Scientist: The target is a polyketide cyclase/dehydrase/lipid transport protein from Pseudonocardiaceae.

Target sequence: MRLSTDLAAAPEDVWRHVTSFAGINDELRPLLSMTVPPALRGRAALDAAAPAVPVRLGRSVLLLFGVLPVECDDIGLVEFEPPHRFLERSRMLTADVWEHERTVAPLPAGHCRVTDRVRFHARFPPAGLVLGWTVPRLFRHRHARLAARFGRSPAVS

Starting minibinder: NIKELIEKFINKLEKLDDEVEKLEKRMAENPKFSEKSKYAVQEKYFLEYIRLMVEFLEEFFKEAQ

Folding the sequences together gives this model.
């Protein structure tokens, strides 16, 4: 799965937002929320800590509509290239492999392009069907949330 | 009380993930584990995951009444 969206905001502002749990949860709401791993409590953004990779950030639980715990996400960063790129490799209850690359690339006029690339391997066949349907729709929602927050870039669609 | 229920089940999911991780490590360290054994383990944890979801929903609807 690959998805890009052009935003009418500075790459640095978008990067700070998308590398914080507050920003990640702004992208996910109202469908999902993520708990903050204990080791990361009190951090504004990952970028401020500039972690040495590879690193395990800890467990986050995903809550459907903020109430139903549906997933445990053991988050790992394998590449971290602020302010432009990260590569996450995580373990989940429904997927033994979750890889997510996000890039924030500059565009003219001080705008930027956010690109997500996701690969996963489900632990069991029913999860594969659910993830195959859910993941693209979740990332479309996240990009719509980013566009609502930052504005879409009018130069490219 | 709903908050306490949510926290209870967050902890249960984390414990389930702990068990999965420990078993995956033991399987990687023991070359005698078969593909059949791996599938049996995956089925066990899938059923436990489903059971936790059902248990949460049952308790959630009791609190809503």
């Amino acid at each position: 799965m690959r998805l890009s969206t052009d935003l009418a905001a500075a790459p640095e502002d978008v990067w700070r937002h998308v590398t914080s749990f507050a920003g990640i949860n702004d992208e996910l709401r109202p469908l999902l929320s993520m708990t903050v791993p204990p080791a990361l409590r009190g951090r504004a953004a990952l970028d401020a800590a500039a972690p040495a990779v590879p690193v395990r950030l800890g467990r986050s639980v995903l809550l459907l509509f903020g109430v139903l715990p549906v997933e445990c996400d053991d988050i790992g960063l394998v590449e971290f290239e602020p302010p432009h790129r990260f590569l996450e490799r995580s373990r989940m209850l429904t997927a033994d492999v979750w890889e997510h690359e996000r890039t924030v690339a500059p565009l003219p006029a001080g705008h930027c392009r956010v690109t997500d690339r996701v690969r996963f391997h489900a632990r069991f066949p029913p999860a594969g069907l659910v993830l195959g349907w859910t993941v693209p729709r979740l990332f479309r929602h996240r990009h719509a949330r980013l566009a609502a927050r930052f504005g879409r870039s009018p130069a490219v669609s | 009380n709903i908050k306490e229920l949510i926290e209870k089940f967050i902890n249960k999911l984390e414990k389930l993930d702990d068990e999965v991780e420990k078993l995956e490590k033991r399987m990687a360290e023991n070359p005698k584990f078969s593909e059949k054994s791996k599938y049996a383990v995956q089925e066990k944890y899938f059923l436990e995951y489903i059971r936790l979801m059902v248990e949460f929903l049952e308790e959630f609807f009791k609190e809503a009444q």

All structures and binding outcomes here are computed by a model, not measured.

What does M53L do in the binder's second helix?

Colleague: It comes out ahead in the prediction and becomes the incumbent. Methionine rested against the target's P69 and V70, whereas leucine only grazes those residues and L68. The binder's L13 also gains contact with target E71. The less flexible leucine may help the helices settle, but its light contacts don't explain the gain.

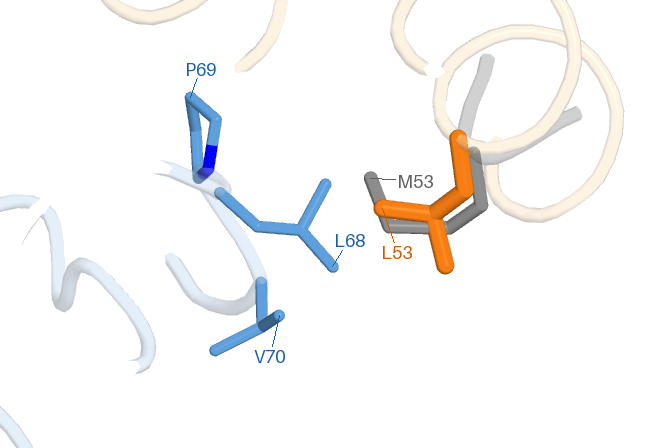
M53L beside target L68, P69 and V70, with the old side chain gray, the new one orange and target residues blue. Only one of the repeated predictions is pictured each time, with dashes for its possible hydrogen bonds; a bond that most other predictions lack is treated as absent in the text.

Scientist: And Y49Q, one turn back along that helix?

Colleague: The prediction is about level, so the incumbent stays. Tyrosine hydrogen-bonds to the backbone of target V70 and lies against V70, L93 and T94. Glutamine keeps the hydrogen bond and the L93 contact, which suggests the ring is dispensable.

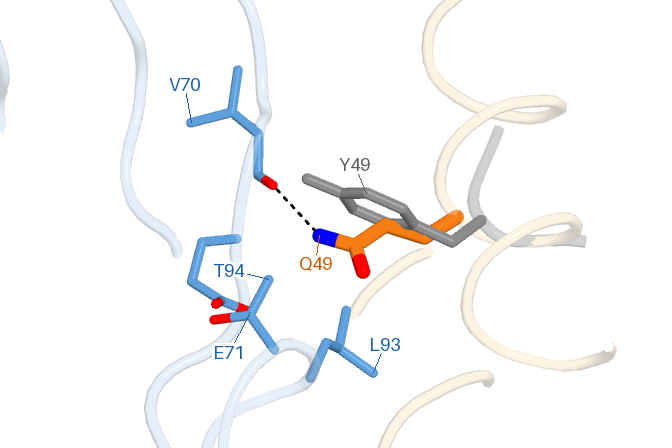
Y49Q with target V70, E71, L93 and T94.

Scientist: What about F9V+E24A, both in the first helix?

Colleague: That mutant is far less likely to bind, by the model, which cannot place it reliably. F9 only brushed target P69, while E24 formed salt bridges with target R91 and R123. Losing that charge pairing could be costly, but this mutant cannot separate the two mutations.

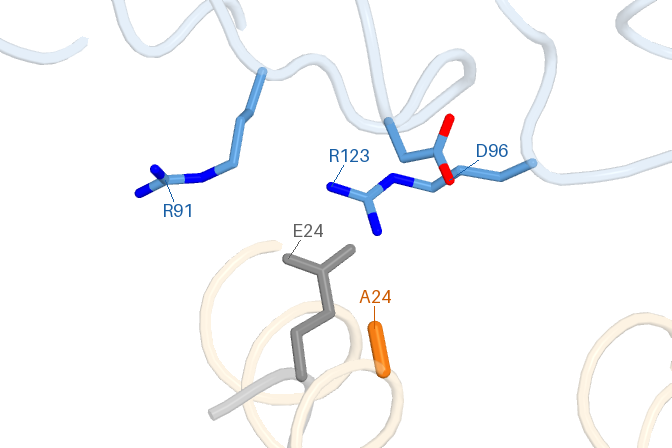
E24A with target R91, D96 and R123.

Scientist: Suppose we return to the second helix with Y49E.

Colleague: It falls far behind in the prediction, with no dependable bound structure. Glutamine was tolerated and is nearly the same size, so charge is the likely problem. A carboxylate is costly to bury near target V70 and L93, and normally cannot donate a hydrogen bond to the backbone.

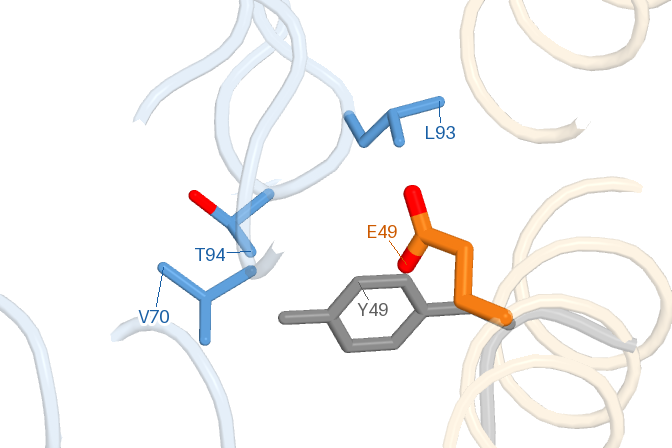
Y49E laid onto the earlier design's pose, with target V70, L93 and T94.

Scientist: How does F9Y+E14K fare in the first helix?

Colleague: By the model, it is less likely to bind. Tyrosine sits more firmly against target P69. Lysine keeps glutamate's contacts with target R59 and V61 and adds a backbone hydrogen bond to R59, but the binder's E21 loses its salt bridges to target R56 and R59. A positive charge beside R59 may be unwelcome, though the tyrosine could also be responsible.

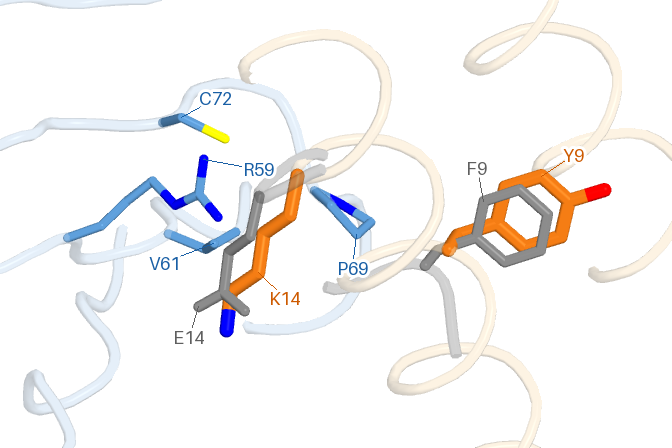
F9Y+E14K with target R59, V61, P69 and C72.

Scientist: And E14L on its own?

Colleague: This one is more likely to bind, by the model, and takes over as the incumbent. Leucine also lies against target R59 and V61 and gains the backbone hydrogen bond. Elsewhere, binder I10, V20 and Y45 pick up target P69, R123 and F124, respectively, while E21 loses the same salt bridges. The lysine mutant shared those shifts, so the advantage may come from an uncharged, greasy side chain against valine and the arginine's stem.

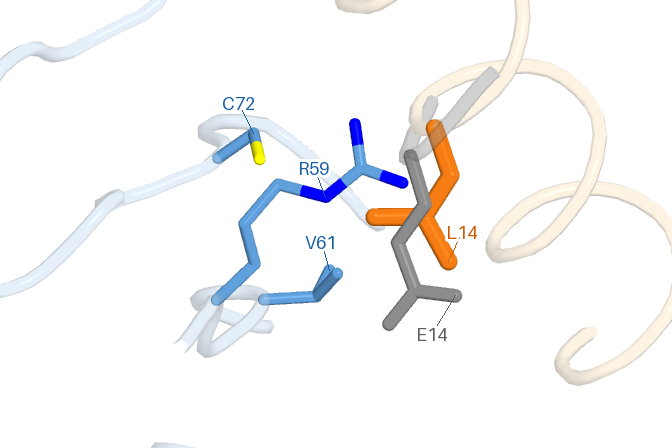
E14L with target R59, V61 and C72.

Scientist: What happens with E24A alone, farther along that helix?

Colleague: It comes out far behind in the prediction. In the incumbent, E24 forms a salt bridge with target R123, while alanine makes no lasting contact. A new hydrogen bond from binder Q42 to the R123 backbone does not compensate. The charge pair appears important, and its loss could account for the earlier F9V+E24A result.

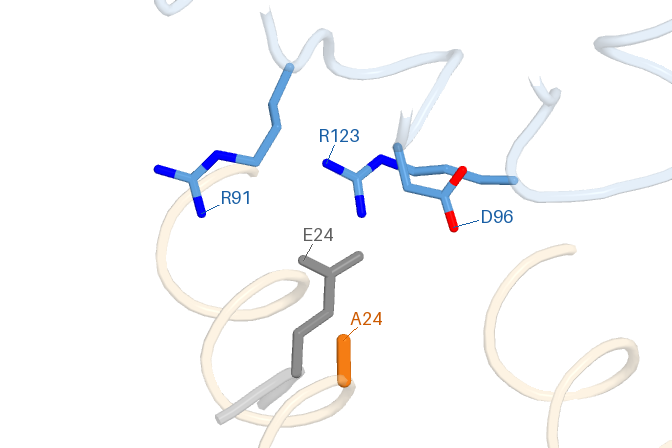
E24A with target R91, D96 and R123.

Scientist: How about L13A, in the middle of the first helix?

Colleague: The model rates it far less likely to bind and finds no convincing placement. Leucine nestles among target P69, E71 and L93. Alanine presumably leaves a cavity in the heart of the interface.

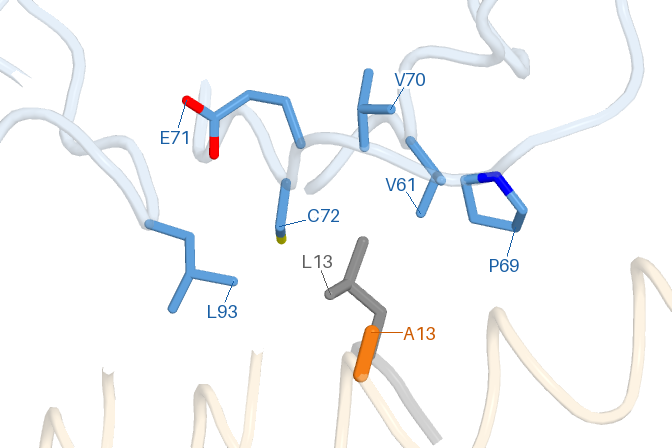
L13A laid onto the earlier design's pose, with target residues including P69, E71 and L93.

Scientist: What does F9W do, a turn earlier?

Colleague: The prediction puts it behind the incumbent. Phenylalanine now rests against target P69, but tryptophan only skims it, and binder Y49 loses target T94. The larger ring may fit less comfortably in this space.

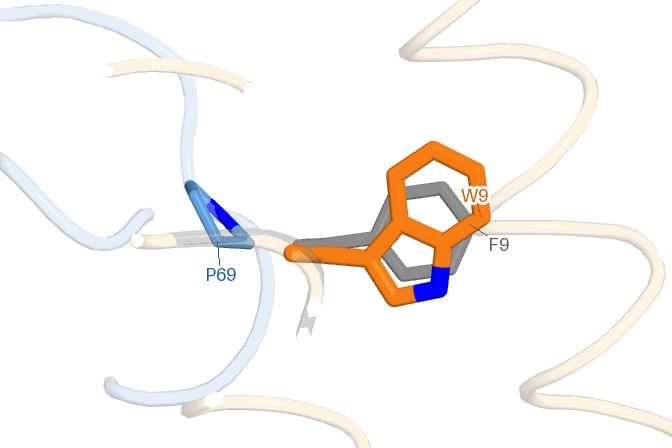
F9W beside target P69.

Scientist: And Q42K+Y45L in the second helix?

Colleague: The pair comes out ahead in the prediction, so we carry both into a new incumbent. Glutamine lightly contacted target R123 and F124, and lysine adds a faint contact with D96. Leucine keeps tyrosine's contact with F124. Binder E24 also settles against R123, and E21 no longer sits close to the like-charged target D74. Better charge matching or a neater hydrophobic fit could contribute, but neither mutation can be credited alone.

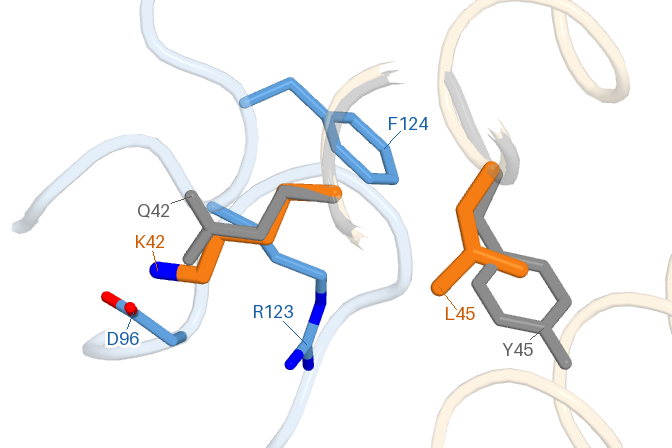
Q42K+Y45L with target D96, R123 and F124.

Scientist: What about F56I, farther down the same helix?

Colleague: It roughly ties in the prediction, and the incumbent keeps F56. Phenylalanine covers target V67, L68 and P69, while isoleucine retains only P69. Binder L13 gains target V70, but some other contacts loosen. A smaller hydrophobic side chain seems sufficient here.

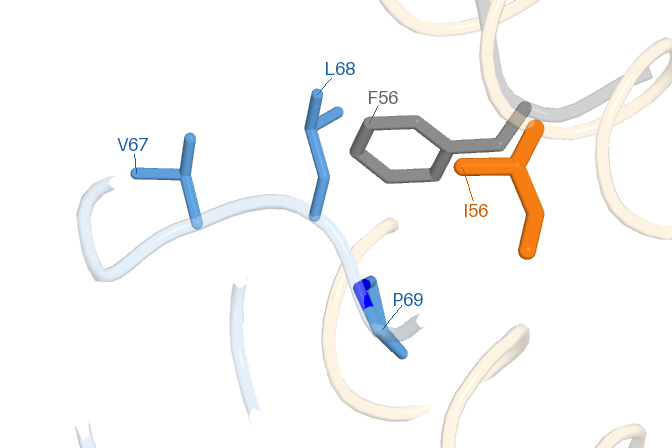
F56I with target V67, L68 and P69.

Scientist: How does V20L do in the first helix?

Colleague: It is less likely to bind, by the model. Both side chains contact target L93 and R123, but binder E24 loses its close packing against R123. The longer leucine may crowd that neighboring interaction.

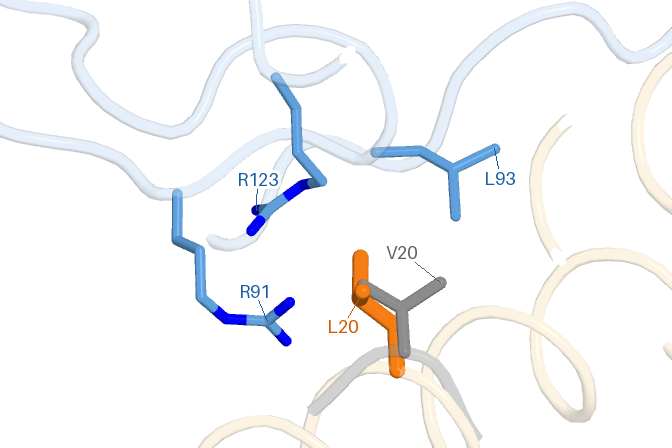
V20L with target R91, L93 and R123.

Scientist: And L13H+F46K, with a mutation in each helix?

Colleague: That lands far behind in the prediction, without a trustworthy complex. L13 sat among target P69, E71 and L93, and F46 lay against target F124 and P126. Both largely hydrophobic sites receive polar side chains, and either change might be enough to disrupt them.

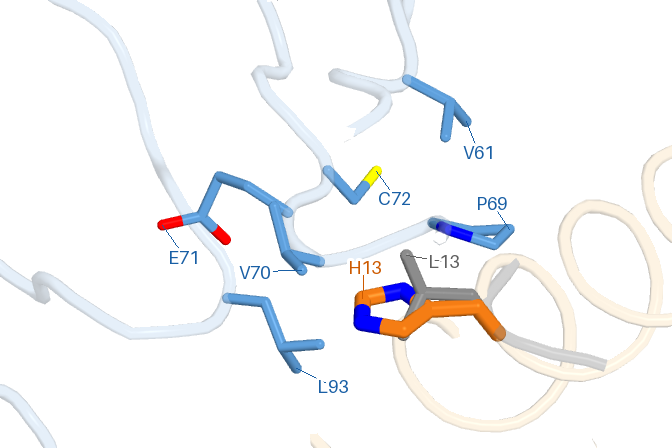
L13H laid onto the earlier design's pose, with target residues including P69, E71 and L93.

Scientist: What about A28K, near the end of the first helix?

Colleague: The model finds it about as likely to bind, so A28 stays. Neither side chain makes sustained contact with the target, which probably explains the indifference.

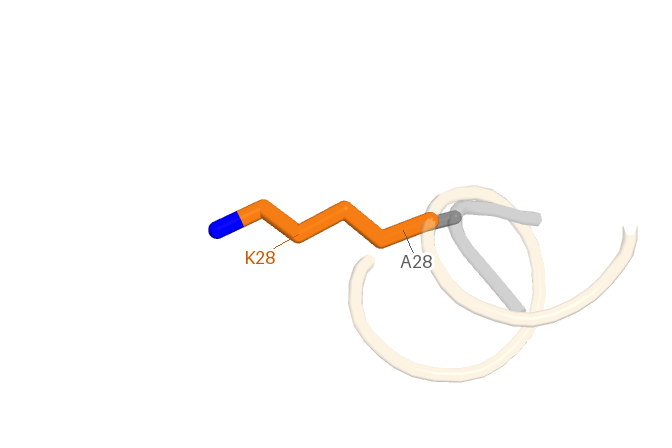
A28K, with no target residue close enough to be drawn.

Scientist: And S34T, in the loop between the helices?

Colleague: Its prediction is essentially unchanged, and the incumbent stands. Serine and threonine are chemically similar, and neither engages the target steadily.

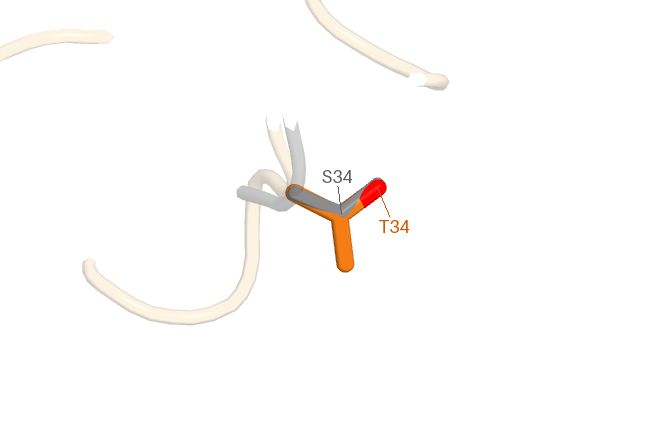
S34T, with no target residue near enough to show.

Scientist: What comes of D17S+F46I, in the first and second helices?

Colleague: By the model, this mutant is much less likely to bind, and its position on the target is uncertain. D17 formed salt bridges with target R59 and R91 and touched C72, while F46 met target F124 and P126. Serine removes the charge and isoleucine removes the ring, so the blame cannot be assigned to one.

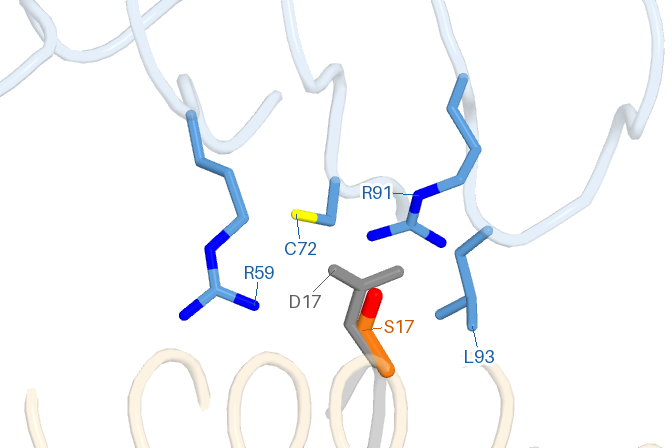
D17S laid onto the earlier design's pose, with target R59, C72, R91 and L93.

Scientist: Which design is best overall?

Colleague: The one carrying E14L+Q42K+Y45L+M53L. It comes out far ahead of the starting design in the prediction, with a confidently modelled interface.

Final sequence: NIKELIEKFINKLLKLDDEVEKLEKRMAENPKFSEKSKYAVKEKLFLEYIRLLVEFLEEFFKEAQ

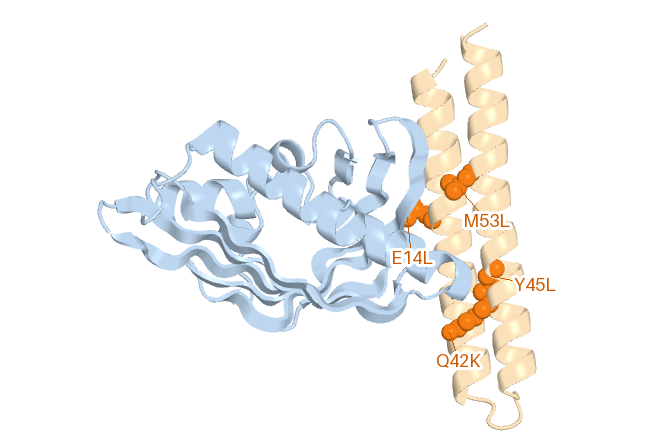
The final complex, with the target pale blue, the binder pale orange and side chains that differ from the start as orange spheres.

Scientist: So what does this target want from a binder?

Colleague: The predictions favor hydrophobic coverage of the target's V61, V67 to V70 and L93, with acidic residues facing its arginines. On the binder's first helix, that means leucine at 13 and 14, phenylalanine at 9, a compact valine at 20, and glutamate at 24 to pair with target R123. Binder D17 pairs with target R59 and R91, though its contribution is not isolated.

On the second helix, they favor leucine at 53 and a neutral hydrogen-bonding side chain at 49, while 56 accepts phenylalanine or isoleucine. K42 and L45 are favored as a pair. F46, against target F124 and P126, is prudent to keep, although it changes only alongside other mutations.

The predictions argue against shrinking binder L13 to alanine, stripping the charge from E24, placing an acid at 49, or adding bulk with tryptophan at 9 or leucine at 20.